# Substitutions at a nanobody interface with a NifU domain protein

The target was the NIF system FeS cluster assembly NifU N-terminal domain-containing protein from *Mycoplasmopsis gallinacea*.

Target sequence: MHFNPNDAREIIMSNYKKAKEHKNVFHFVSETCSDDIFLYAKFENDVLVDYDYTAKGCSVFLSATEIFLNLVKNKTRNQIKELYALFDQFINQENLTEEQVKSLGDLWVFFNVKTHLNRVACALLTPKNLEKL

Starting nanobody, numbered sequentially along the chain: QVQLVESGGGLVQPGGSLRLSCAASGFTISDYLMGWYRQAPGKQRELVARFFPNGFTTYADSVKGRFTISGDNAKNTVYLQMNSLKPEDTAVYYCNANSGFGGDDGEVEDYWGQGTQVTVSS

Computed backbone of the complex, before any changes:
């Protein structure tokens, strides 16, 4: 691991280490590419009340992470699971209702990532792991 | 060169119908998210309908049940069938093509036609 003391990654890791004394820091990595995220996620009364993260990887992964987390902030675990399931179905071009497609908000931009098979995994990395928490 | 050419606009009485066409060249519509937008004088451009490559469609609430978006891949053309037209539907209608997210560059292609005027007057 090649850290510089002033590296933004090291600053974030230092603060995440302090936050781990409070049991809310998770690390997800892709098994098939270089996508990597350290996620702080705090749930209160089954609601995602706060998050922060540092991540590196492809543009699909980074964009999907930011959009998905913004959509699920202040949502319950069940609402997060439901949104992940809809997003997974949408990306895999399964039939959804108009209301289901509208519920995806800005995730609609990923309508074409199935033709880029490694991009499906990139788009779903954060949602798939977050919904299991 | 990418081109989107709208046609089919015009003057129509309230309750009438019009069919807009958007002929695309320089790309294949089945690879893009196609859409219709409209802009009335003094208002911001608003989404009317979207046609996804896999056949999903979405509509603005104000046109749901009256308008139908469809595509003809053989003609590389997208249509907007507008029924039960109201004076509030008066606007310039624009065709849009969006490439979605793809490629390592993350580049999104977003193409617009020049628009076709629809006027609904009593």
């Amino acid at each position: 691991m090649h850290f510089n003391p002033n590296d933004a990654r090291e600053i974030i890791m230092s603060n995440y280490k302090k936050a781990k004394e409070h049991k809310n820091v998770f690390h997800f990595v892709s098994e098939t590419c270089s996508d990597d995220i350290f996620l702080y996620a705090k749930f209160e009364n089954d609601v995602l009340v706060d998050y922060d993260y540092t991540a590196k990887g492809c543009s699909v992964f980074l964009s999907a992470t930011e959009i998905f987390l913004n959509l699920v902030k202040n949502k319950t675990r069940n609402q997060i699971k439901e949104l992940y399931a809809l997003f997974d179905q949408f990306i895999n071009q399964e039939n959804l209702t108009e209301e289901q497609v509208k519920s995806l908000g800005d995730l609609w931009v990923f309508f074409n990532v199935k033709t880029h098979l490694n991009r499906v995994a990139c788009a779903l990395l954060t949602p798939k792991n977050l919904e299991k928490l | 060169q990418v081109q989107l050419v709208e046609s089919g606009g015009g003057l129509v009485q309230p309750g009438g119908s019009l069919r807009l066409s958007c002929a695309a060249s320089g790309f294949t519509i089945s690879d893009y998210l196609m859409g219709w937008y409209r802009q009335a004088p003094g208002k911001q451009r608003e989404l009317v309908a979207r046609f996804f490559p896999n056949g999903f469609t979405t509509y603005a609430d104000s046109v749901k049940g009256r308008f139908t978006i469809s595509g003809d891949n053989a003609k590389n053309t997208v249509y907007l069938q507008m029924n039960s037209l109201k004076p509030e539907d008066t606007a310039v209608y624009y065709c849009n093509a969006n490439s979605g997210f793809g490629g390592d560059d993350g580049e999104v292609e977003d193409y617009w036609g020049q628009g076709t005027q629809v006027t609904v007057s009593s």

All structures and binding outcomes described here were predicted, and none was measured experimentally.

## The face around target Trp108 and the adjoining CDR3 contacts

The first candidate changed binder arginine 50 to phenylalanine and phenylalanine 52 to tryptophan, and computed binding went down. In the starting design, both CDR2 residues lay against target Trp108, and Phe52 also reached target Phe90, Val101 and Phe111. The candidate could not be placed reliably, so crowding of this hydrophobic patch by the new rings was only a possibility. The starting design remained the incumbent, the best design so far and the basis for the next candidate.

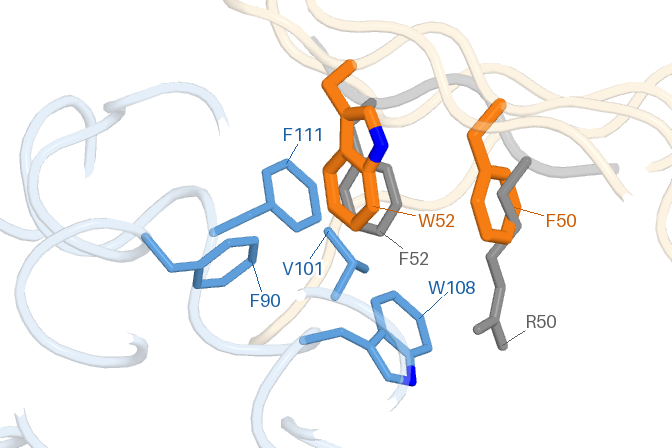
Binder arginine 50 to phenylalanine and phenylalanine 52 to tryptophan, with old side chains in gray, new ones in orange, and target Phe90, Val101, Trp108 and Phe111 in blue. These views use one predicted model apiece and draw its polar contacts as dashes; the text counts only contacts that most of the models share.

Changing binder leucine 33 to glutamate and phenylalanine 101 to isoleucine was predicted to diminish binding greatly. Leu33 had rested on target Trp108 and Phe111, while Phe101 had covered target Ser59, Val60, Ser63, Val109 and Phe110. No dependable pose emerged, and the pair was dropped. Burying a carboxylate against aromatic rings was a plausible cost, although glutamate was not tested alone.

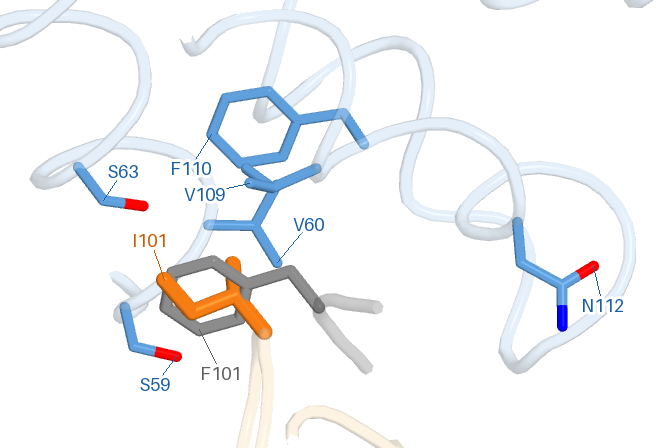
Binder phenylalanine 101 to isoleucine, with target Ser59, Val60, Ser63, Val109, Phe110 and Asn112.

With binder arginine 50 changed to phenylalanine and phenylalanine 52 to methionine, the modelled interface deteriorated sharply. This candidate also lacked a trustworthy pose and was discarded. It differed from the first only at position 52, which suggested that, alongside binder Phe50, a ring suited the target's aromatic patch better than a flexible thioether chain.

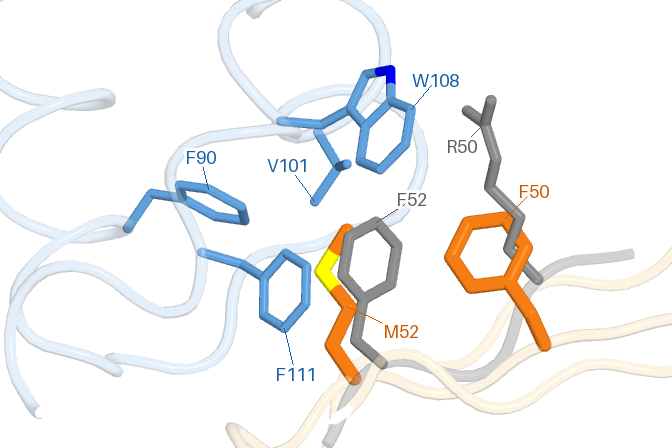
Binder arginine 50 to phenylalanine and phenylalanine 52 to methionine, with target Phe90, Val101, Trp108 and Phe111.

In binder CDR3, serine 99 to isoleucine and glycine 106 to phenylalanine left computed binding about the same. Position 99 still hydrogen-bonded to target Asn112 through its backbone, which requires no particular side chain. Phe106 only grazed target Ser59, as the glycine had. The added hydrophobic bulk apparently found little to cover, and neither substitution was kept.

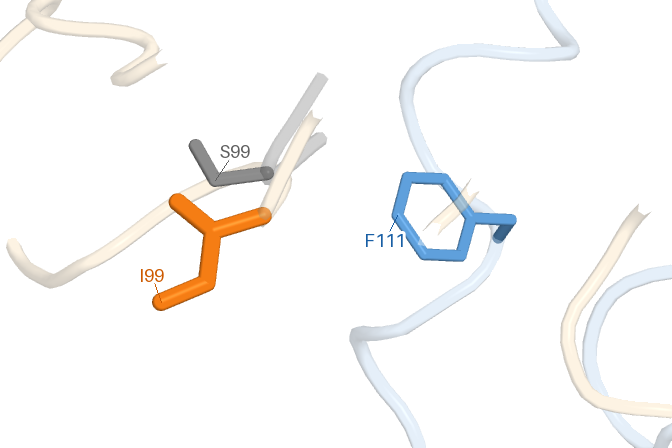
Binder serine 99 to isoleucine, beside target Phe111.

The candidate changing binder glycine 103 to asparagine and glycine 106 to arginine was expected to bind about as well as the incumbent. Asn103 settled against target His116 and Leu117, where glycine had only brushed target Ser59 and His116. Arg106 found no lasting partner. The extra packing brought no evident net benefit, and the incumbent stood.

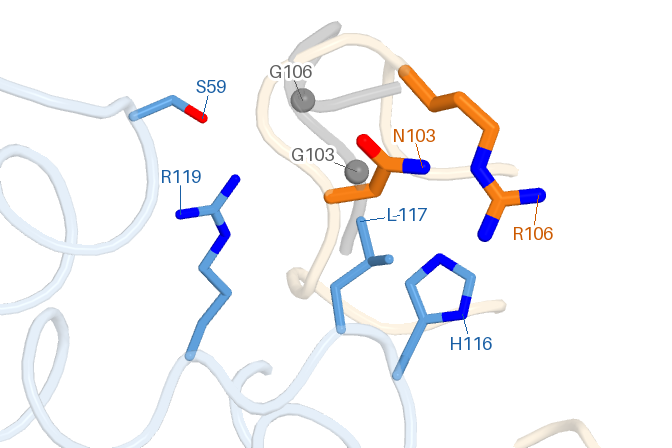
Binder glycine 103 to asparagine and glycine 106 to arginine, with target Ser59, His116, Leu117 and Arg119.

Binder leucine 33 to phenylalanine, combined with arginine 50 to tyrosine, sent computed binding far down. Both original residues had contacted target Trp108, with Leu33 also meeting target Phe111, but the new complex could not be modelled with confidence. Aromatic rings often pair well, yet these may have been too broad and rigid for the available space. Both were rejected.

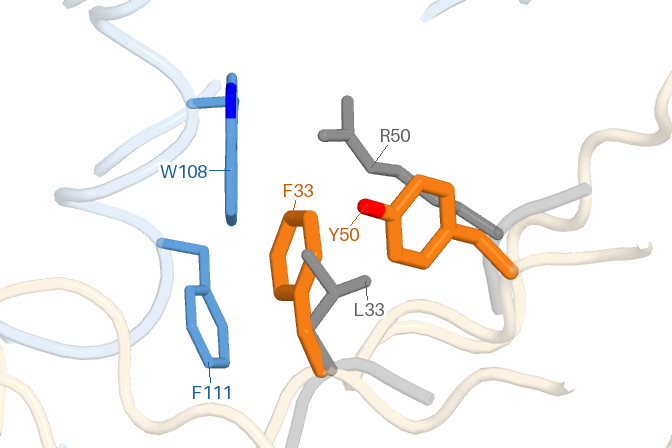
Binder leucine 33 to phenylalanine and arginine 50 to tyrosine, with target Trp108 and Phe111.

A much weaker binder was expected when nanobody arginine 50 was changed to isoleucine and aspartate 104 to tyrosine. These substitutions replaced the long side chain lying on target Trp108 and removed the charge that had formed a salt bridge with target Arg119. Either loss could have mattered. The candidate had no reliable placement and was set aside.

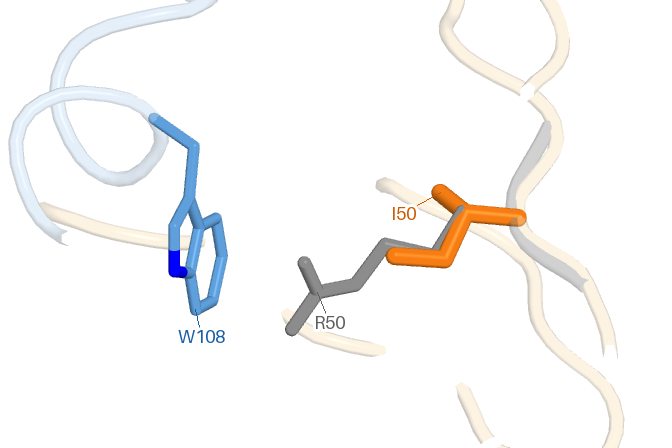
Binder arginine 50 to isoleucine near target Trp108, with the variant laid onto the earlier design's pose.

The modelled interface scored much as before with binder phenylalanine 56 changed to arginine and phenylalanine 101 to tyrosine. Arg56 traded packing against target Phe90, Glu94, Asn95, Leu96 and Val101 for a hydrogen bond to the Glu94 backbone. Binder Tyr101 kept target Val60 and Phe110, lost the backbone bond to Val109, and hydrogen-bonded to Ser63 and Asn112. Binder Phe52 also lost touch with target Trp108. Polar gains may have offset the lost packing, and the pair was not adopted.

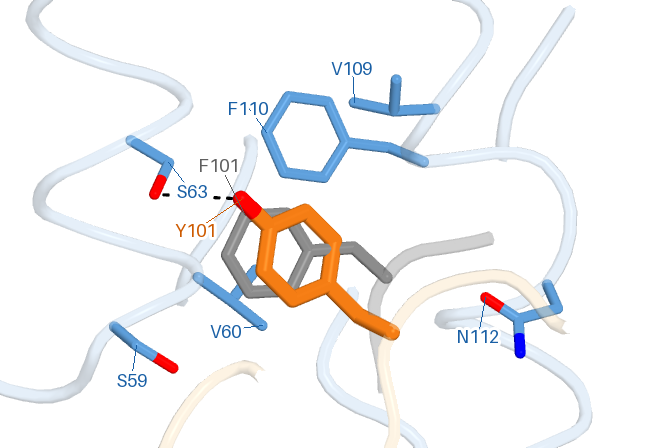
Binder phenylalanine 101 to tyrosine, with target Ser59, Val60, Ser63, Val109, Phe110 and Asn112.

Changing binder arginine 50 to proline and phenylalanine 56 to lysine was predicted to diminish binding severely. The original residues had covered target Trp108 and the surface around target Phe90 and Leu96, whereas the candidate gave no credible pose and was abandoned. Proline can distort a beta strand, and a positive charge had just been tolerated at binder position 56, so proline was the likelier, though unproven, cause.

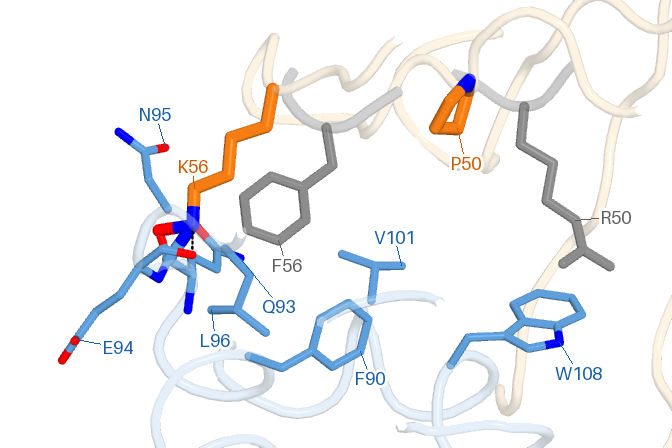
Binder arginine 50 to proline and phenylalanine 56 to lysine, with target residues including Phe90, Leu96, Val101 and Trp108.

On its own, binder leucine 33 to tyrosine made the modelled interface deteriorate greatly. Leucine's fit against target Trp108 and Phe111 gave way to an uncertain pose, so leucine was retained. This substitution isolated position 33 as sensitive. Together with the glutamate and phenylalanine candidates, it suggested that the site suited a compact, nonpolar side chain.

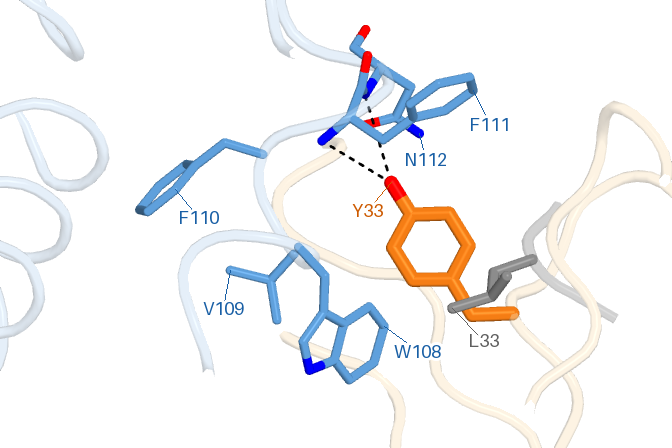
Binder leucine 33 to tyrosine, with target Trp108 through Asn112.

## The charged edge at target Glu98

When binder tyrosine 59 was changed to arginine, computed binding went up. Arg59 preserved the backbone hydrogen bonds to target Glu98 and Lys102 and added a salt bridge with Glu98, while binder Lys64 lost its own bridge to that glutamate. Pairing the charge with a residue already anchored through its backbone may have been the more favorable arrangement. This candidate became the incumbent.

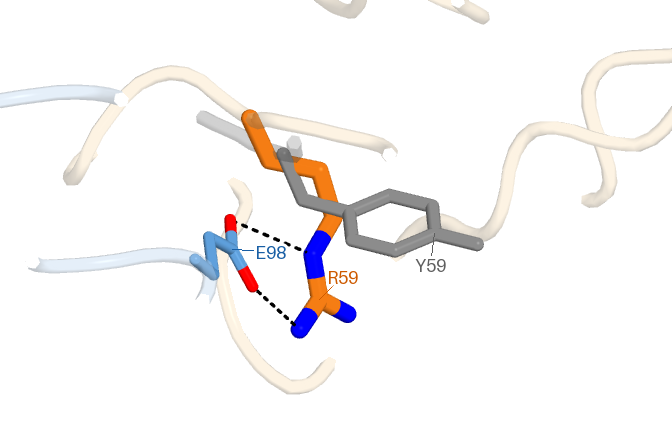
Binder tyrosine 59 to arginine, beside target Glu98.

## CDR3 near target Val109 and Asn112

On the Arg59 background, binder phenylalanine 101 to isoleucine and glycine 103 to alanine were predicted to boost binding. Ile101 kept the backbone bond to target Val109 and the packing against Val109 and Phe110, but gave up Val60 and Ser63. Binder Ala103 only skimmed target Ser59 and Leu117, and binder Asp61 came near the similarly charged target Glu99. These contacts did not explain the gain. Both substitutions were carried forward, and the tolerance of Ile101 pointed toward binder Glu33 as the liability in the second candidate.

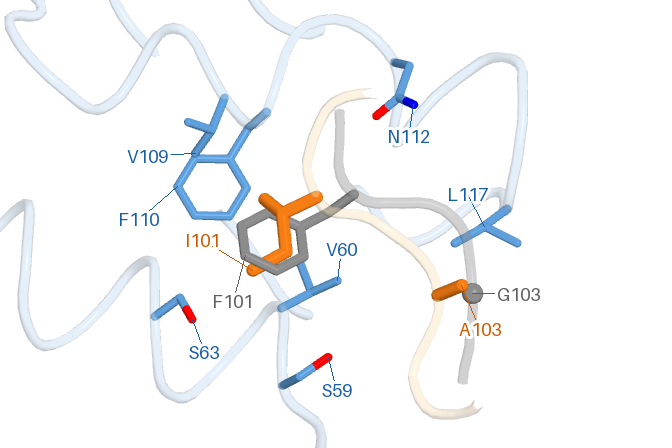
Binder phenylalanine 101 to isoleucine and glycine 103 to alanine, with target residues including Ser59, Val60, Val109, Phe110 and Leu117.

Computed binding held roughly steady after binder serine 99 was changed to lysine and aspartate 105 to serine. Lys99 maintained the backbone bond to target Asn112, and Ser105 lightly touched target Ser59, whereas the aspartate had lacked a stable contact. Binder Asn54 and Val108 gained packing against target Gln93 and Val109, respectively, without evident benefit. The incumbent was unchanged.

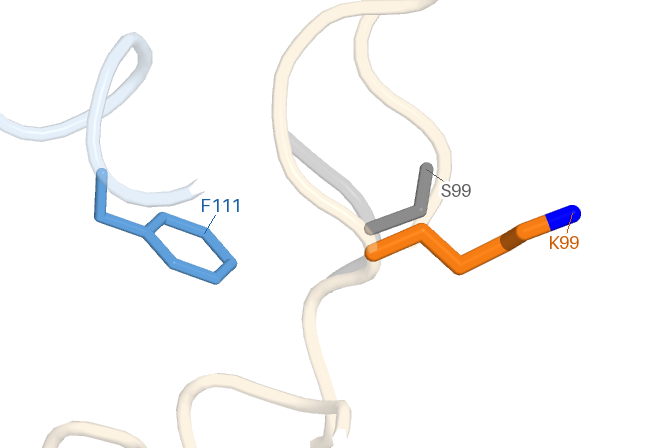
Binder serine 99 to lysine, beside target Phe111.

## The rim of target Trp108 and Phe111

The modelled interface deteriorated steeply with binder arginine 50 changed to tryptophan and asparagine 98 to isoleucine. Both new residues lay against target Trp108, as their predecessors had, and binder Asp61 was no longer close to target Glu99. The contacts therefore did not account for the loss. Greater hydrophobicity beside the target's tryptophan was evidently no guarantee of a better fit, and the pair was discarded.

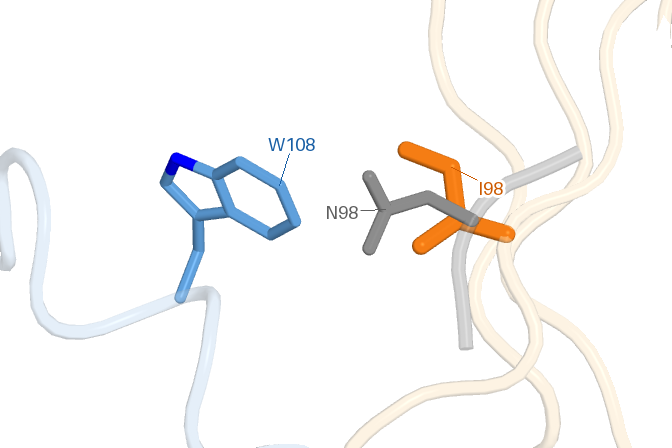
Binder asparagine 98 to isoleucine, beside target Trp108.

The nanobody with only asparagine 98 changed to methionine was expected to be a weaker binder. Met98 still met target Trp108, but neighboring contacts shifted. Binder Ile101 lost its packing and backbone pairing with target Val109, bonding instead to target Asn112 and His116, while the binder Ala103 backbone bonded to target Arg119. The longer side chain may have pushed CDR3 into a less favorable position, and asparagine was kept.

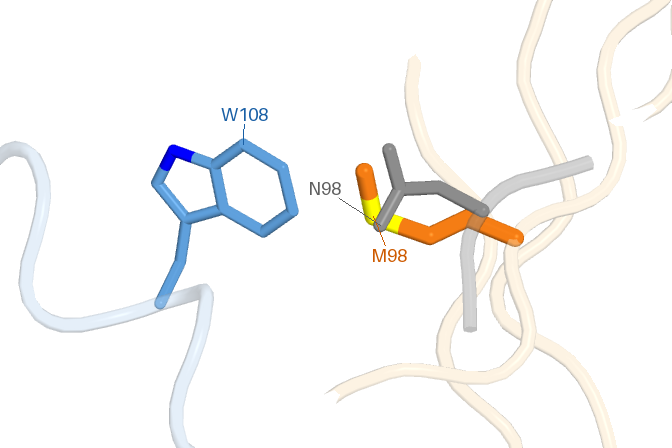
Binder asparagine 98 to methionine, beside target Trp108.

With binder leucine 33 changed to valine and serine 99 to lysine, the modelled interface improved. Val33 still rested on target Trp108 and Phe111, and Lys99 retained the backbone bond to target Asn112. Binder Ile101 lost packing against target Val109 but gained a backbone bond to Asn112, and the backbones of binder Gly102 and Ala103 bonded to target Ser59. The smaller valine may have let CDR3 settle, since Lys99 had appeared in a neutral pair, but neither substitution was tested alone. Both entered the incumbent.

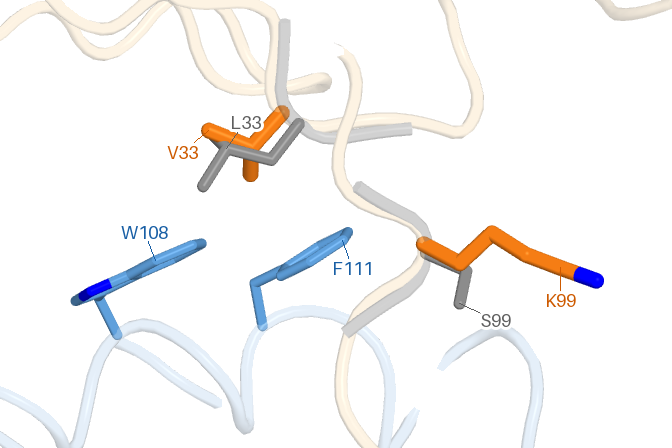
Binder leucine 33 to valine and serine 99 to lysine, with target Trp108 and Phe111.

Changing binder proline 53 to threonine and aspartate 105 to serine made little difference to predicted binding. Thr53 lay on target Phe111 as proline had, and position 105 stayed in marginal contact with target Ser59. Elsewhere, CDR3 backbone bonds shifted around target Ser59 and Ser63, binder Ile101 exchanged packing against target Val60 for Val109, and binder Phe56 lost target Phe90. Gains and losses appeared to cancel, and neither substitution was retained.

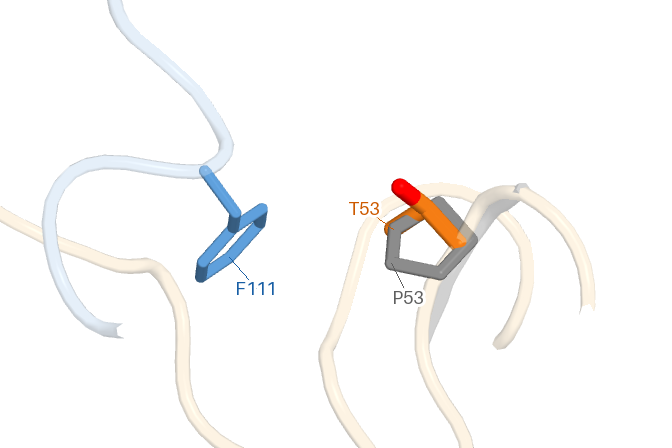
Binder proline 53 to threonine, beside target Phe111.

## The interface as a whole

The best design combined binder leucine 33 to valine, tyrosine 59 to arginine, serine 99 to lysine, phenylalanine 101 to isoleucine and glycine 103 to alanine. It was expected to be a far stronger binder than the starting nanobody, although its interface was predicted with only moderate confidence.

Final sequence: QVQLVESGGGLVQPGGSLRLSCAASGFTISDYVMGWYRQAPGKQRELVARFFPNGFTTRADSVKGRFTISGDNAKNTVYLQMNSLKPEDTAVYYCNANKGIGADDGEVEDYWGQGTQVTVSS

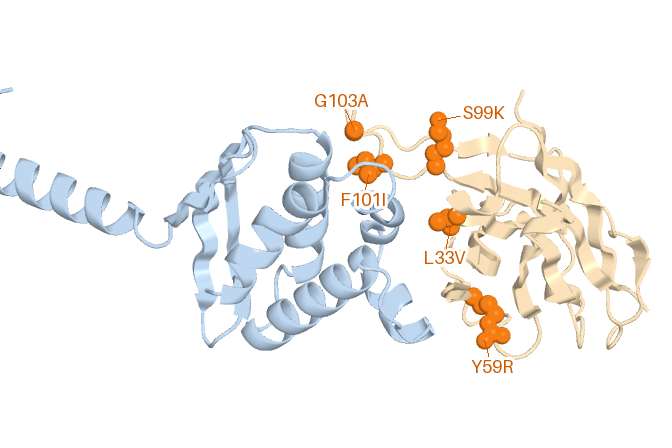
The whole final complex, with the target in pale blue, the binder in pale orange and side chains that differ from the start as orange spheres.

The predictions favored a close fit around target Trp108 and Phe111, supplied by a compact aliphatic residue at binder position 33 and the original Arg50 and Asn98. Binder Phe52 and Phe56 extended this cover to target Phe90 and Val101. At the charged edge, they favored arginine at binder position 59, opposite target Glu98. CDR3 engaged target Ser59, Val109 and Asn112 through its backbone. Within that loop, position 99 tolerated varied side chains, and Ile101, against target Val60 and Phe110, was favored together with the small Ala103.

The predictions argued against aromatic or acidic residues at binder position 33 and larger hydrophobic residues at position 98. Every candidate replacing binder Arg50 also lowered computed binding, although each carried another substitution. Overall, they favored preserving the fit around the target's aromatic patch, pairing charges at its edge and avoiding extra bulk beside its Trp108.